Designing a minibinder against the hydrogenase maturation protein HypC

The surface that the binder covers on HypC, from Actinomycetes, centers on strands bearing leucines, a histidine and a phenylalanine. Around them lie the amino terminus, several loops, a helix of mixed charged and nonpolar residues, and a proline-rich tail.

The target sequence, possibly one domain of the protein: MCLGELAQVTEVGPSTAVVSSGDRIRTVSLLTLADRLTPGDWVLTHSGFALARLTPEEAREAAALRATSPTIPERPR

The starting binder, 82 residues long: SPYERYIRRLYRYYRDALRRLVRILKEIEDTDPEKARILMEKFEDILDTFIELARYIGEEDSEELKYFIRFFERVRRKLARQ

A model of the two together, with the target as the first chain:
Amino acid sequence: MCLGELAQVTEVGPSTAVVSSGDRIRTVSLLTLADRLTPGDWVLTHSGFALARLTPEEAREAAALRATSPTIPERPR
Amino acid sequence: SPYERYIRRLYRYYRDALRRLVRILKEIEDTDPEKARILMEKFEDILDTFIELARYIGEEDSEELKYFIRFFERVRRKLARQ
């Protein structure tokens, strides 16, 4: 299952942003995002959209948690 | 747990994105069906993840999730007629 990808904003346009994750650079749509972006911000991306702007703290937490649990585990019942 | 809080945060991000896509699809499903078809593929990808997030946090029976699924099916059927 895909949880989306964390990426850092490098450029901001009117309806798109250029983001990087590792050595990849790609353009994502801002259509689904209410927040204003600034270069250096972190975003959650999925299917070519920026879904959410993350604070630096949120991005660090997300990265740490993904490193230890890269997929959604089934909830214990 | 920190992981459960993170999954609940992701749930909210995906929910908010789906709400925005619903608004956009309502605007374009009649006026620009070719763009609507492309956007529906993206909606489905995002919805699939949202369903799994909802299952994890125990929200698989929520009214809003049912709404997103019914909305997707309605628009898919409408676009198939065109």

The binder lays the first two of its three helices across this surface. Each trial changes the working design, the best binder so far. All structures and outcomes come from computational predictions, and none has been measured.

Modeling suggests that with Tyr3Met/Arg20Lys/Glu52Ala, the first trial, the binder retains its affinity. Met3 keeps the target's Leu65 but gives up Ser69, Pro73 and a hydrogen bond to the Thr71 backbone. Lys20 stays against the target's Thr32 without arginine's hydrogen bond, and Ala52 still meets its Met1. The lost bonds seem dispensable, but the starting design stays.

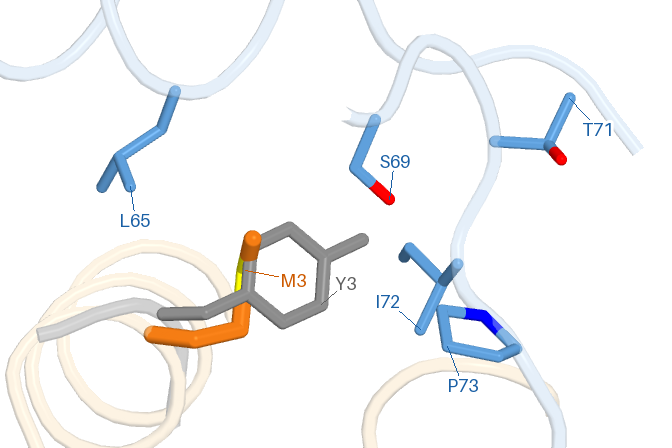
Tyr3Met near the target's Leu65, Ser69, Thr71 and Pro73, with the old side chain gray, the new one orange and target residues blue. Only one of the repeated predictions is pictured each time, with dashes for its possible hydrogen bonds; only those that persist from model to model count as bonds in the text.

Tyr3Met/Arg9Lys/Ile46Leu: a better binder, by prediction. Met3 lies against the target's Leu65 and Pro73, while Lys9 loses arginine's salt bridge to the target's Glu61. On the second helix, Leu46 keeps the target's His46 and Phe49 and trades Ser47 for Leu51. That more hydrophobic fit may explain the gain, though no change is isolated. All three enter the working design.

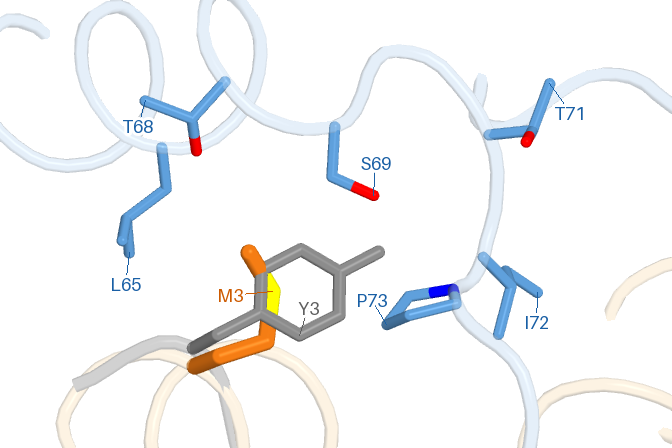
Tyr3Met beside the target's Leu65, Thr71 and Pro73.

Ile24Val/Leu46Ala/Arg55Trp is predicted to weaken binding greatly. Val24 still reaches the target's Leu31, and Trp55 gains contact with its Arg75. Ala46, however, loses the target's Phe49 and Leu51 and only grazes His46, probably leaving a hollow in the hydrophobic center.

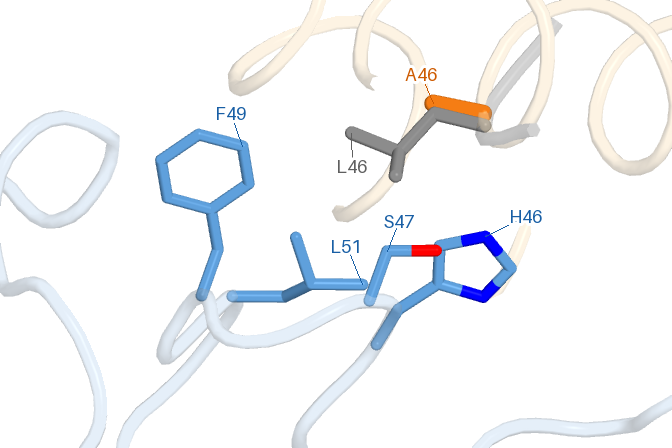
Leu46Ala facing the target's His46, Phe49 and Leu51.

With Leu10Gln/Tyr14Leu, the modeled affinity holds. The binder's Tyr14 donates or accepts hydrogen bonds at the target's Leu3 backbone and His46, and rests against Leu51; leucine keeps only Leu51. Gln10, a helical turn away, settles against the target's Leu3 and Leu44 and bonds to the Gly4 backbone, perhaps making up the loss. Neither change is kept.

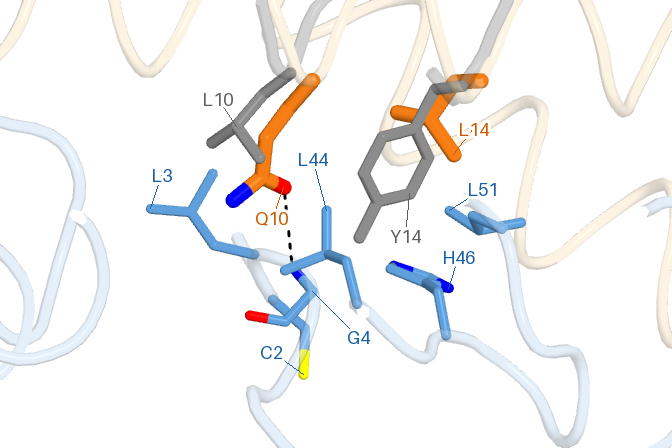
Tyr14Leu and Leu10Gln near the target's Leu3, Gly4, Leu44, His46 and Leu51.

Ile24Met/Leu39Phe: no appreciable change in predicted binding. Met24 meets the target's Leu31 as isoleucine does. Phe39 reaches both Leu31 and Phe49 on the target, where leucine only skims Phe49, so extra bulk at this edge appears to buy little.

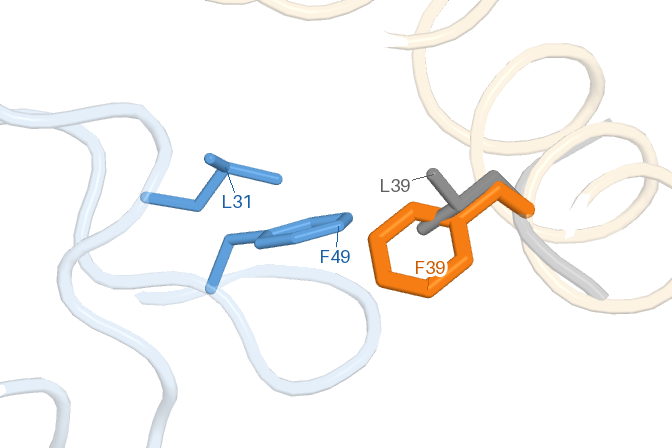
Leu39Phe beside the target's Leu31 and Phe49.

Leu53Ile/Arg81Ala has essentially no effect on computed binding. Either isomer at binder position 53 touches Ile72 in the target's tail, and position 81, on the third helix, has no lasting contact before or after.

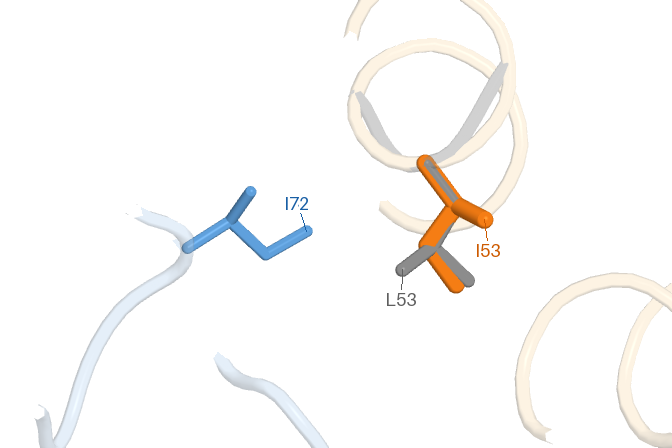
Leu53Ile next to the target's Ile72.

Modeling suggests that after Pro2Tyr/Arg20Val/Glu52Leu the binder keeps about the same affinity. Tyr2 finds no stable partner, and Leu52 lets go of the target's Met1 and Ile72. Val20 still touches the target's Thr32, without the backbone hydrogen bond or the Ala34 contact. Again, arginine's longer reach looks unnecessary.

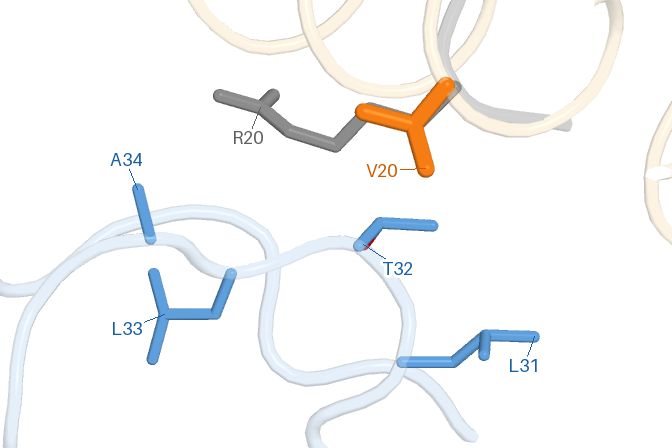
Arg20Val beside the target's Thr32 and Ala34.

Tyr14Lys/Leu53Phe/Tyr56Arg: a far worse binder in the model. Lys14 loses the tyrosine's hydrogen bonds and brings a charge toward the target's Leu51. Arg56 abandons the target's tail, Ile72 through Pro76, for Met1, and Phe53 likewise leaves Ile72 for the amino terminus. With two regions disturbed, the blame cannot be divided.

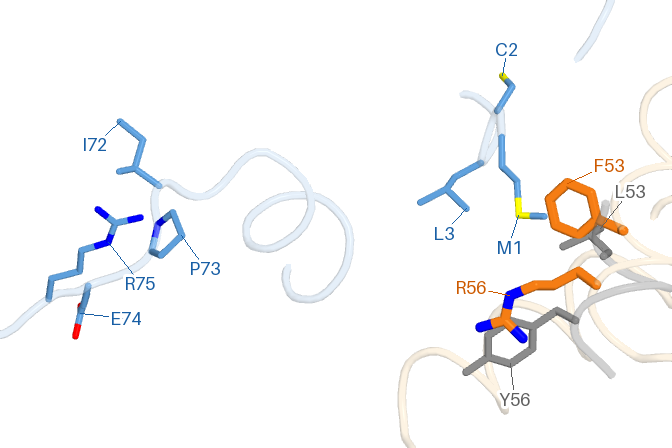
Tyr56Arg and Leu53Phe with the target's Met1 to Leu3 and Ile72 to Arg75.

Tyr14Glu/Leu39Pro is expected to weaken binding sharply. Glu14 keeps the target's His46 and Leu51 but loses the bond to the Leu3 backbone, and partly burying a carboxylate is usually costly. Pro39 makes no lasting contact and, lacking a backbone amide hydrogen, may also distort the second helix.

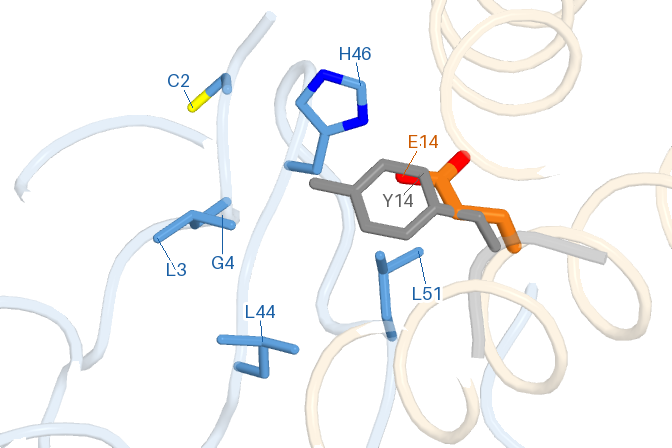
Tyr14Glu among the target's Leu3, His46 and Leu51.

With Lys9Ala/Ile24Ala, the binder retains its predicted affinity. Ala9 drops lysine's faint contacts with the target's Glu58 and Glu61, while even alanine at position 24 reaches the target's Leu31. Neither large side chain seems to carry much of the interface.

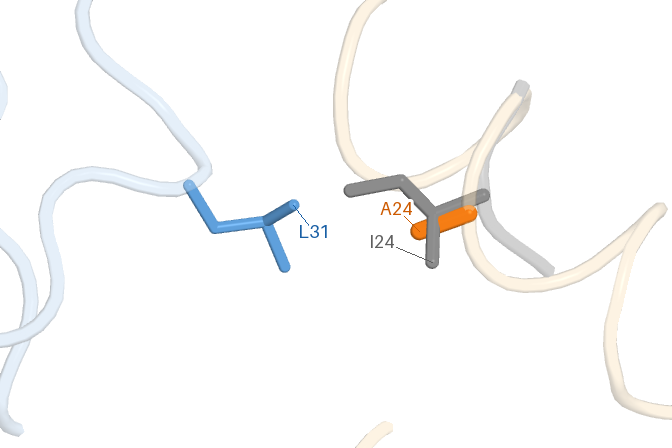
Ile24Ala opposite the target's Leu31.

Tyr6Asp/Tyr13Arg/Lys42Tyr: a worse binder, as modeled. Asp6 loses the target's Ala62 and the hydrogen bond to Arg66, and sits near the like charge of Glu61. Arg13 gains a salt bridge to the target's Glu58 but leaves Leu44. Tyr42 swaps a bond to the target's Ser47 backbone for one to Thr32. Repulsion and lost nonpolar contact plausibly outweigh the new bonds.

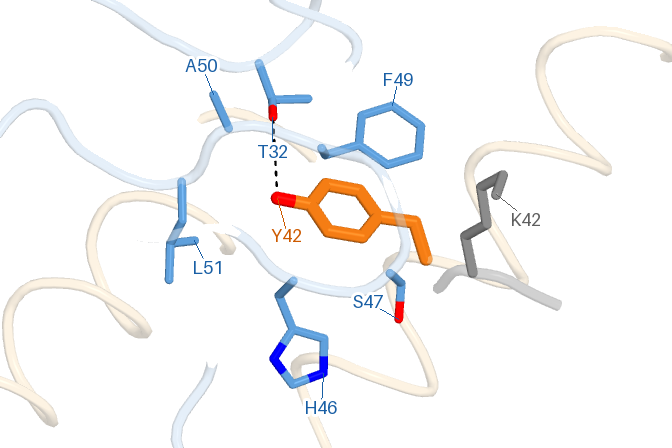
Lys42Tyr near the target's Thr32, His46, Ser47 and Phe49.

Tyr6Glu/Leu46Ile/Glu63Asp weakens predicted binding. Glu6 keeps the target's Ala62 and Leu65 and forms a salt bridge with Arg66, yet it offers less nonpolar surface than a ring. Ile46 returns to the target's Ser47 at the expense of Leu51, and Asp63 stays clear of the interface. The result fits a preference for leucine at 46, tyrosine at 6, or both.

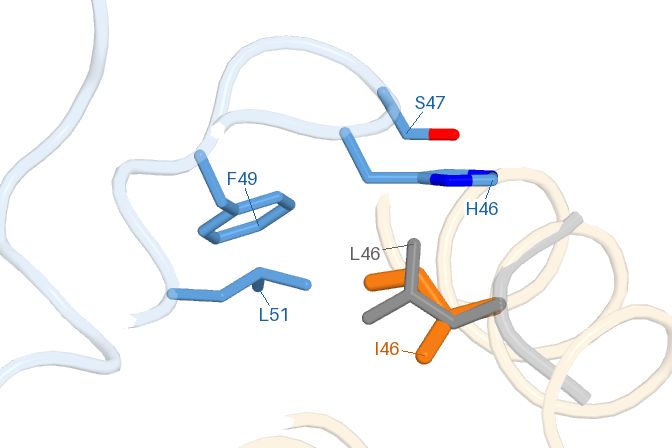
Leu46Ile facing the target's His46, Ser47, Phe49 and Leu51.

Modeling suggests that Lys9Arg/Ile24Val/Leu53Ala leaves affinity about where it is. Arg9 restores the salt bridge to the target's Glu61, Val24 keeps its Leu31, and Ala53 only brushes its Ile72. Since Val24 is tolerated here, the earlier loss with Ile24Val/Leu46Ala/Arg55Trp more likely comes from the other two changes.

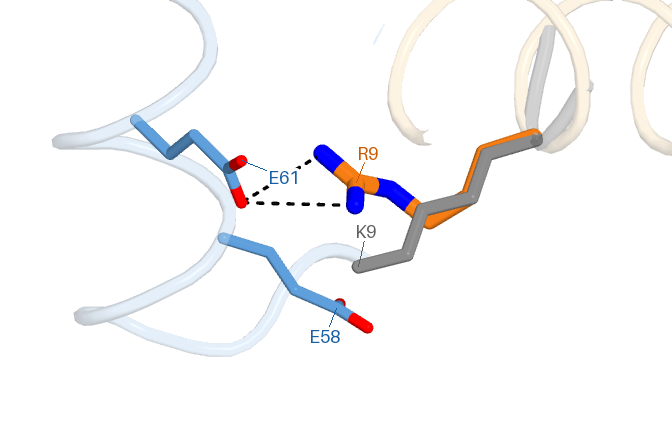
Lys9Arg near the target's Glu58 and Glu61.

Tyr14Gln/Leu46Tyr: a much worse predicted binder. Gln14 holds the target's His46 and Leu51 but not the Leu3 backbone. Tyr46 bonds to the target's His46 backbone and loses Phe49. Both changes add polarity around the target's Leu51, which probably suits this patch poorly.

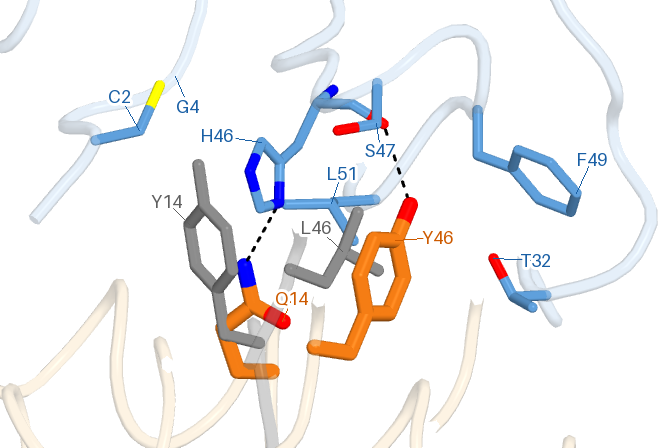
Tyr14Gln and Leu46Tyr around the target's His46, Phe49 and Leu51.

Tyr13Ile/Arg20Lys is predicted to improve binding. Ile13 keeps the target's Leu44 and Ala52 and exchanges Leu54, in a loop, for Leu51 on the strand. Lys20 retains only the target's Thr32, and the binder's Lys9 now pairs with the target's Glu58. Lys20 brought no evident gain in the first trial, so a snugger fit by Ile13 is the likelier cause. Both join the working design.

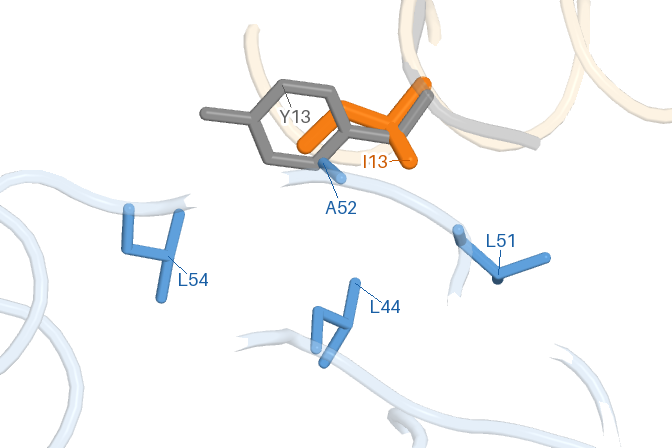
Tyr13Ile against the target's Leu44, Leu51, Ala52 and Leu54.

With Tyr14Ile/Lys42Asn, the binder loses much of its modeled affinity. Tyr14 in the working design bonds to the target's His46 and the backbone of Leu3 and Gly4; isoleucine makes none of these bonds and hardly reaches Leu51. Asn42 keeps the target's Phe49 but releases the Ser47 backbone. Unlike the Tyr14Leu design, this one has no Gln10 to compensate.

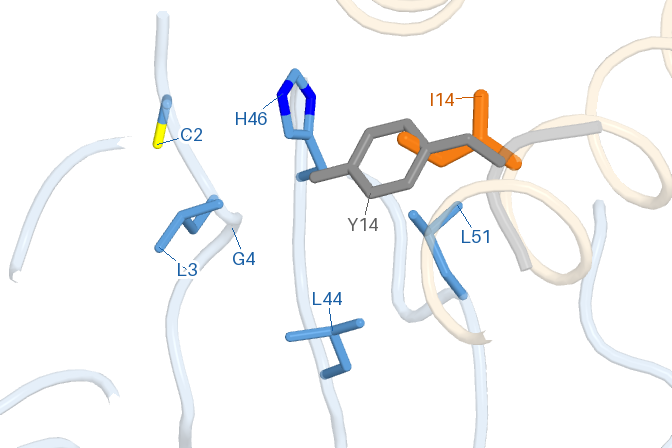
Tyr14Ile near the target's Leu3, Gly4, His46 and Leu51.

Ile13Tyr/Ile24Met/Asp45Ser: a worse binder, by prediction. Tyr13 goes back from the target's Leu51 to Leu54, and the binder's Lys9 loses its salt bridge. Met24, tolerated earlier, still meets the target's Leu31, while Ser45 keeps a bond to Ser47 and adds one to His46. This supports isoleucine at 13, although removing the charge at 45 could contribute.

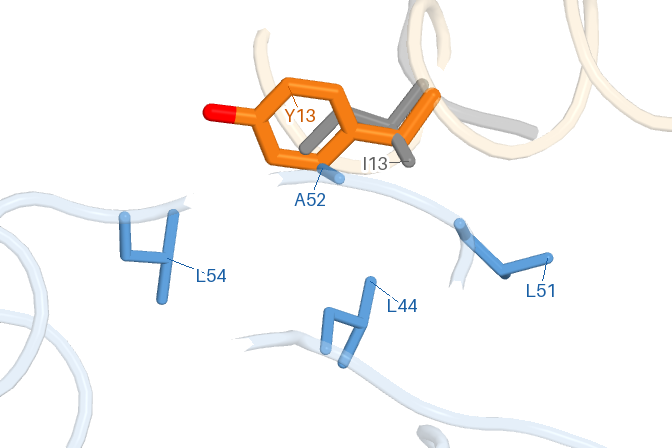
Ile13Tyr beside the target's Leu44, Leu51, Ala52 and Leu54.

Ile7His/Tyr14Val/Tyr56Pro greatly weakens computed binding. Val14 is short, cannot hydrogen-bond through its side chain, and scarcely meets the target's Leu51. His7 loses the target's Ile72, and Pro56 loses Ile72, Pro73 and Arg75 while probably straining its helix. The grip on both the center and the tail suffers.

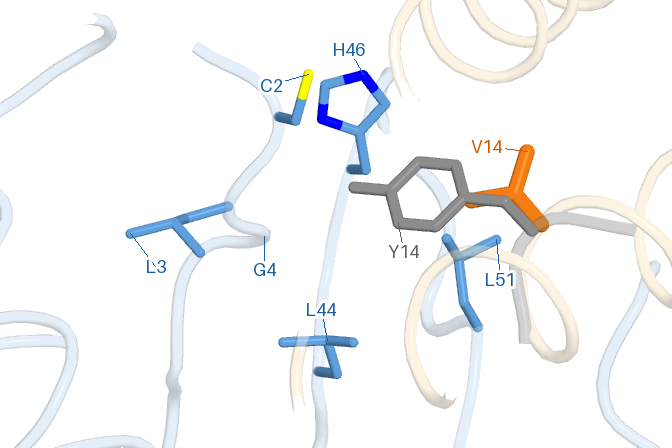
Tyr14Val near the target's Leu3, Gly4, His46 and Leu51.

Modeling suggests that upon Tyr14Phe/Lys42Phe/Glu52Ser the binder loses affinity. Phe14 still rests against the target's His46 and Leu51, but without a hydroxyl it forms none of tyrosine's hydrogen bonds. Phe42 loses the bond to the target's Ser47 backbone, and Ser52 leaves its Met1. The drop is milder than with Ile14 or Val14, hinting that ring and hydroxyl both count, though the accompanying changes differ.

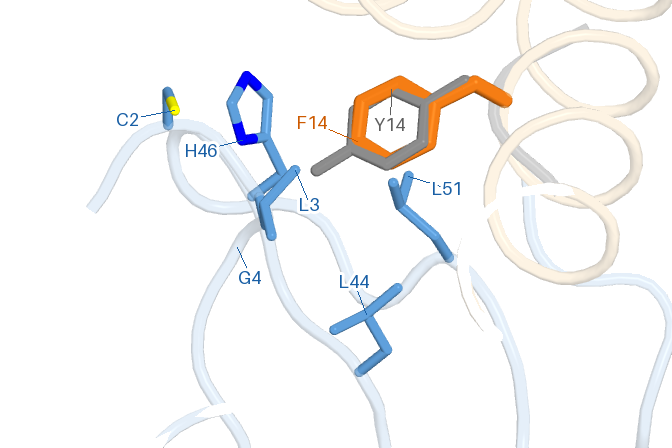
Tyr14Phe among the target's Leu3, Gly4, His46 and Leu51.

The best design overall carries Tyr3Met/Arg9Lys/Tyr13Ile/Arg20Lys/Ile46Leu. It is predicted to bind better than the start, and its interface is modeled with confidence.

Its sequence: SPMERYIRKLYRIYRDALRKLVRILKEIEDTDPEKARILMEKFEDLLDTFIELARYIGEEDSEELKYFIRFFERVRRKLARQ

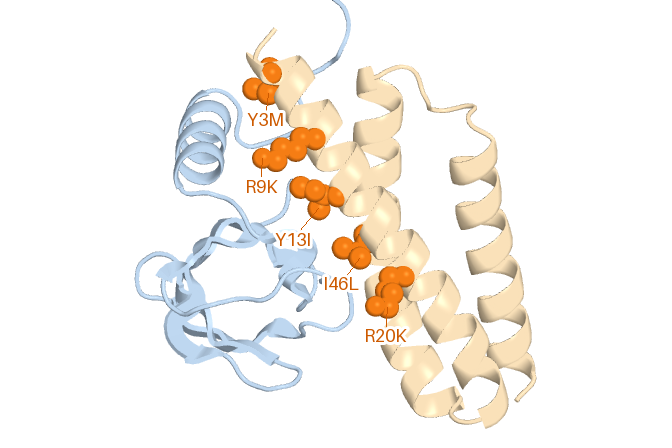
The final complex, with the target pale blue, the binder pale orange and side chains that differ from the start as orange spheres.

The predictions favor a binder that covers the target's Leu44, Phe49 and Leu51 with well-fitted aliphatic side chains, isoleucine at binder position 13 and leucine at 46. Both reach Leu51 where their predecessors do not. Beside them, they favor Tyr14, whose ring covers the target's His46 and Leu51 while its hydroxyl bonds near the amino terminus. Only leucine paired with Gln10 replaces it without a predicted loss.

Around this center, the models prefer keeping the binder's Tyr6 against the target's helix, Lys42 and Asp45 at its Ser47 loop, and Tyr56 along its tail, though each is tested only alongside other changes. Binder positions 9, 20, 24 and 53 accept smaller side chains, and added salt bridges bring no reliable gain. The predictions argue against alanine or tyrosine at 46, charged or β-branched residues at 14, acids at 6, and proline within the second helix.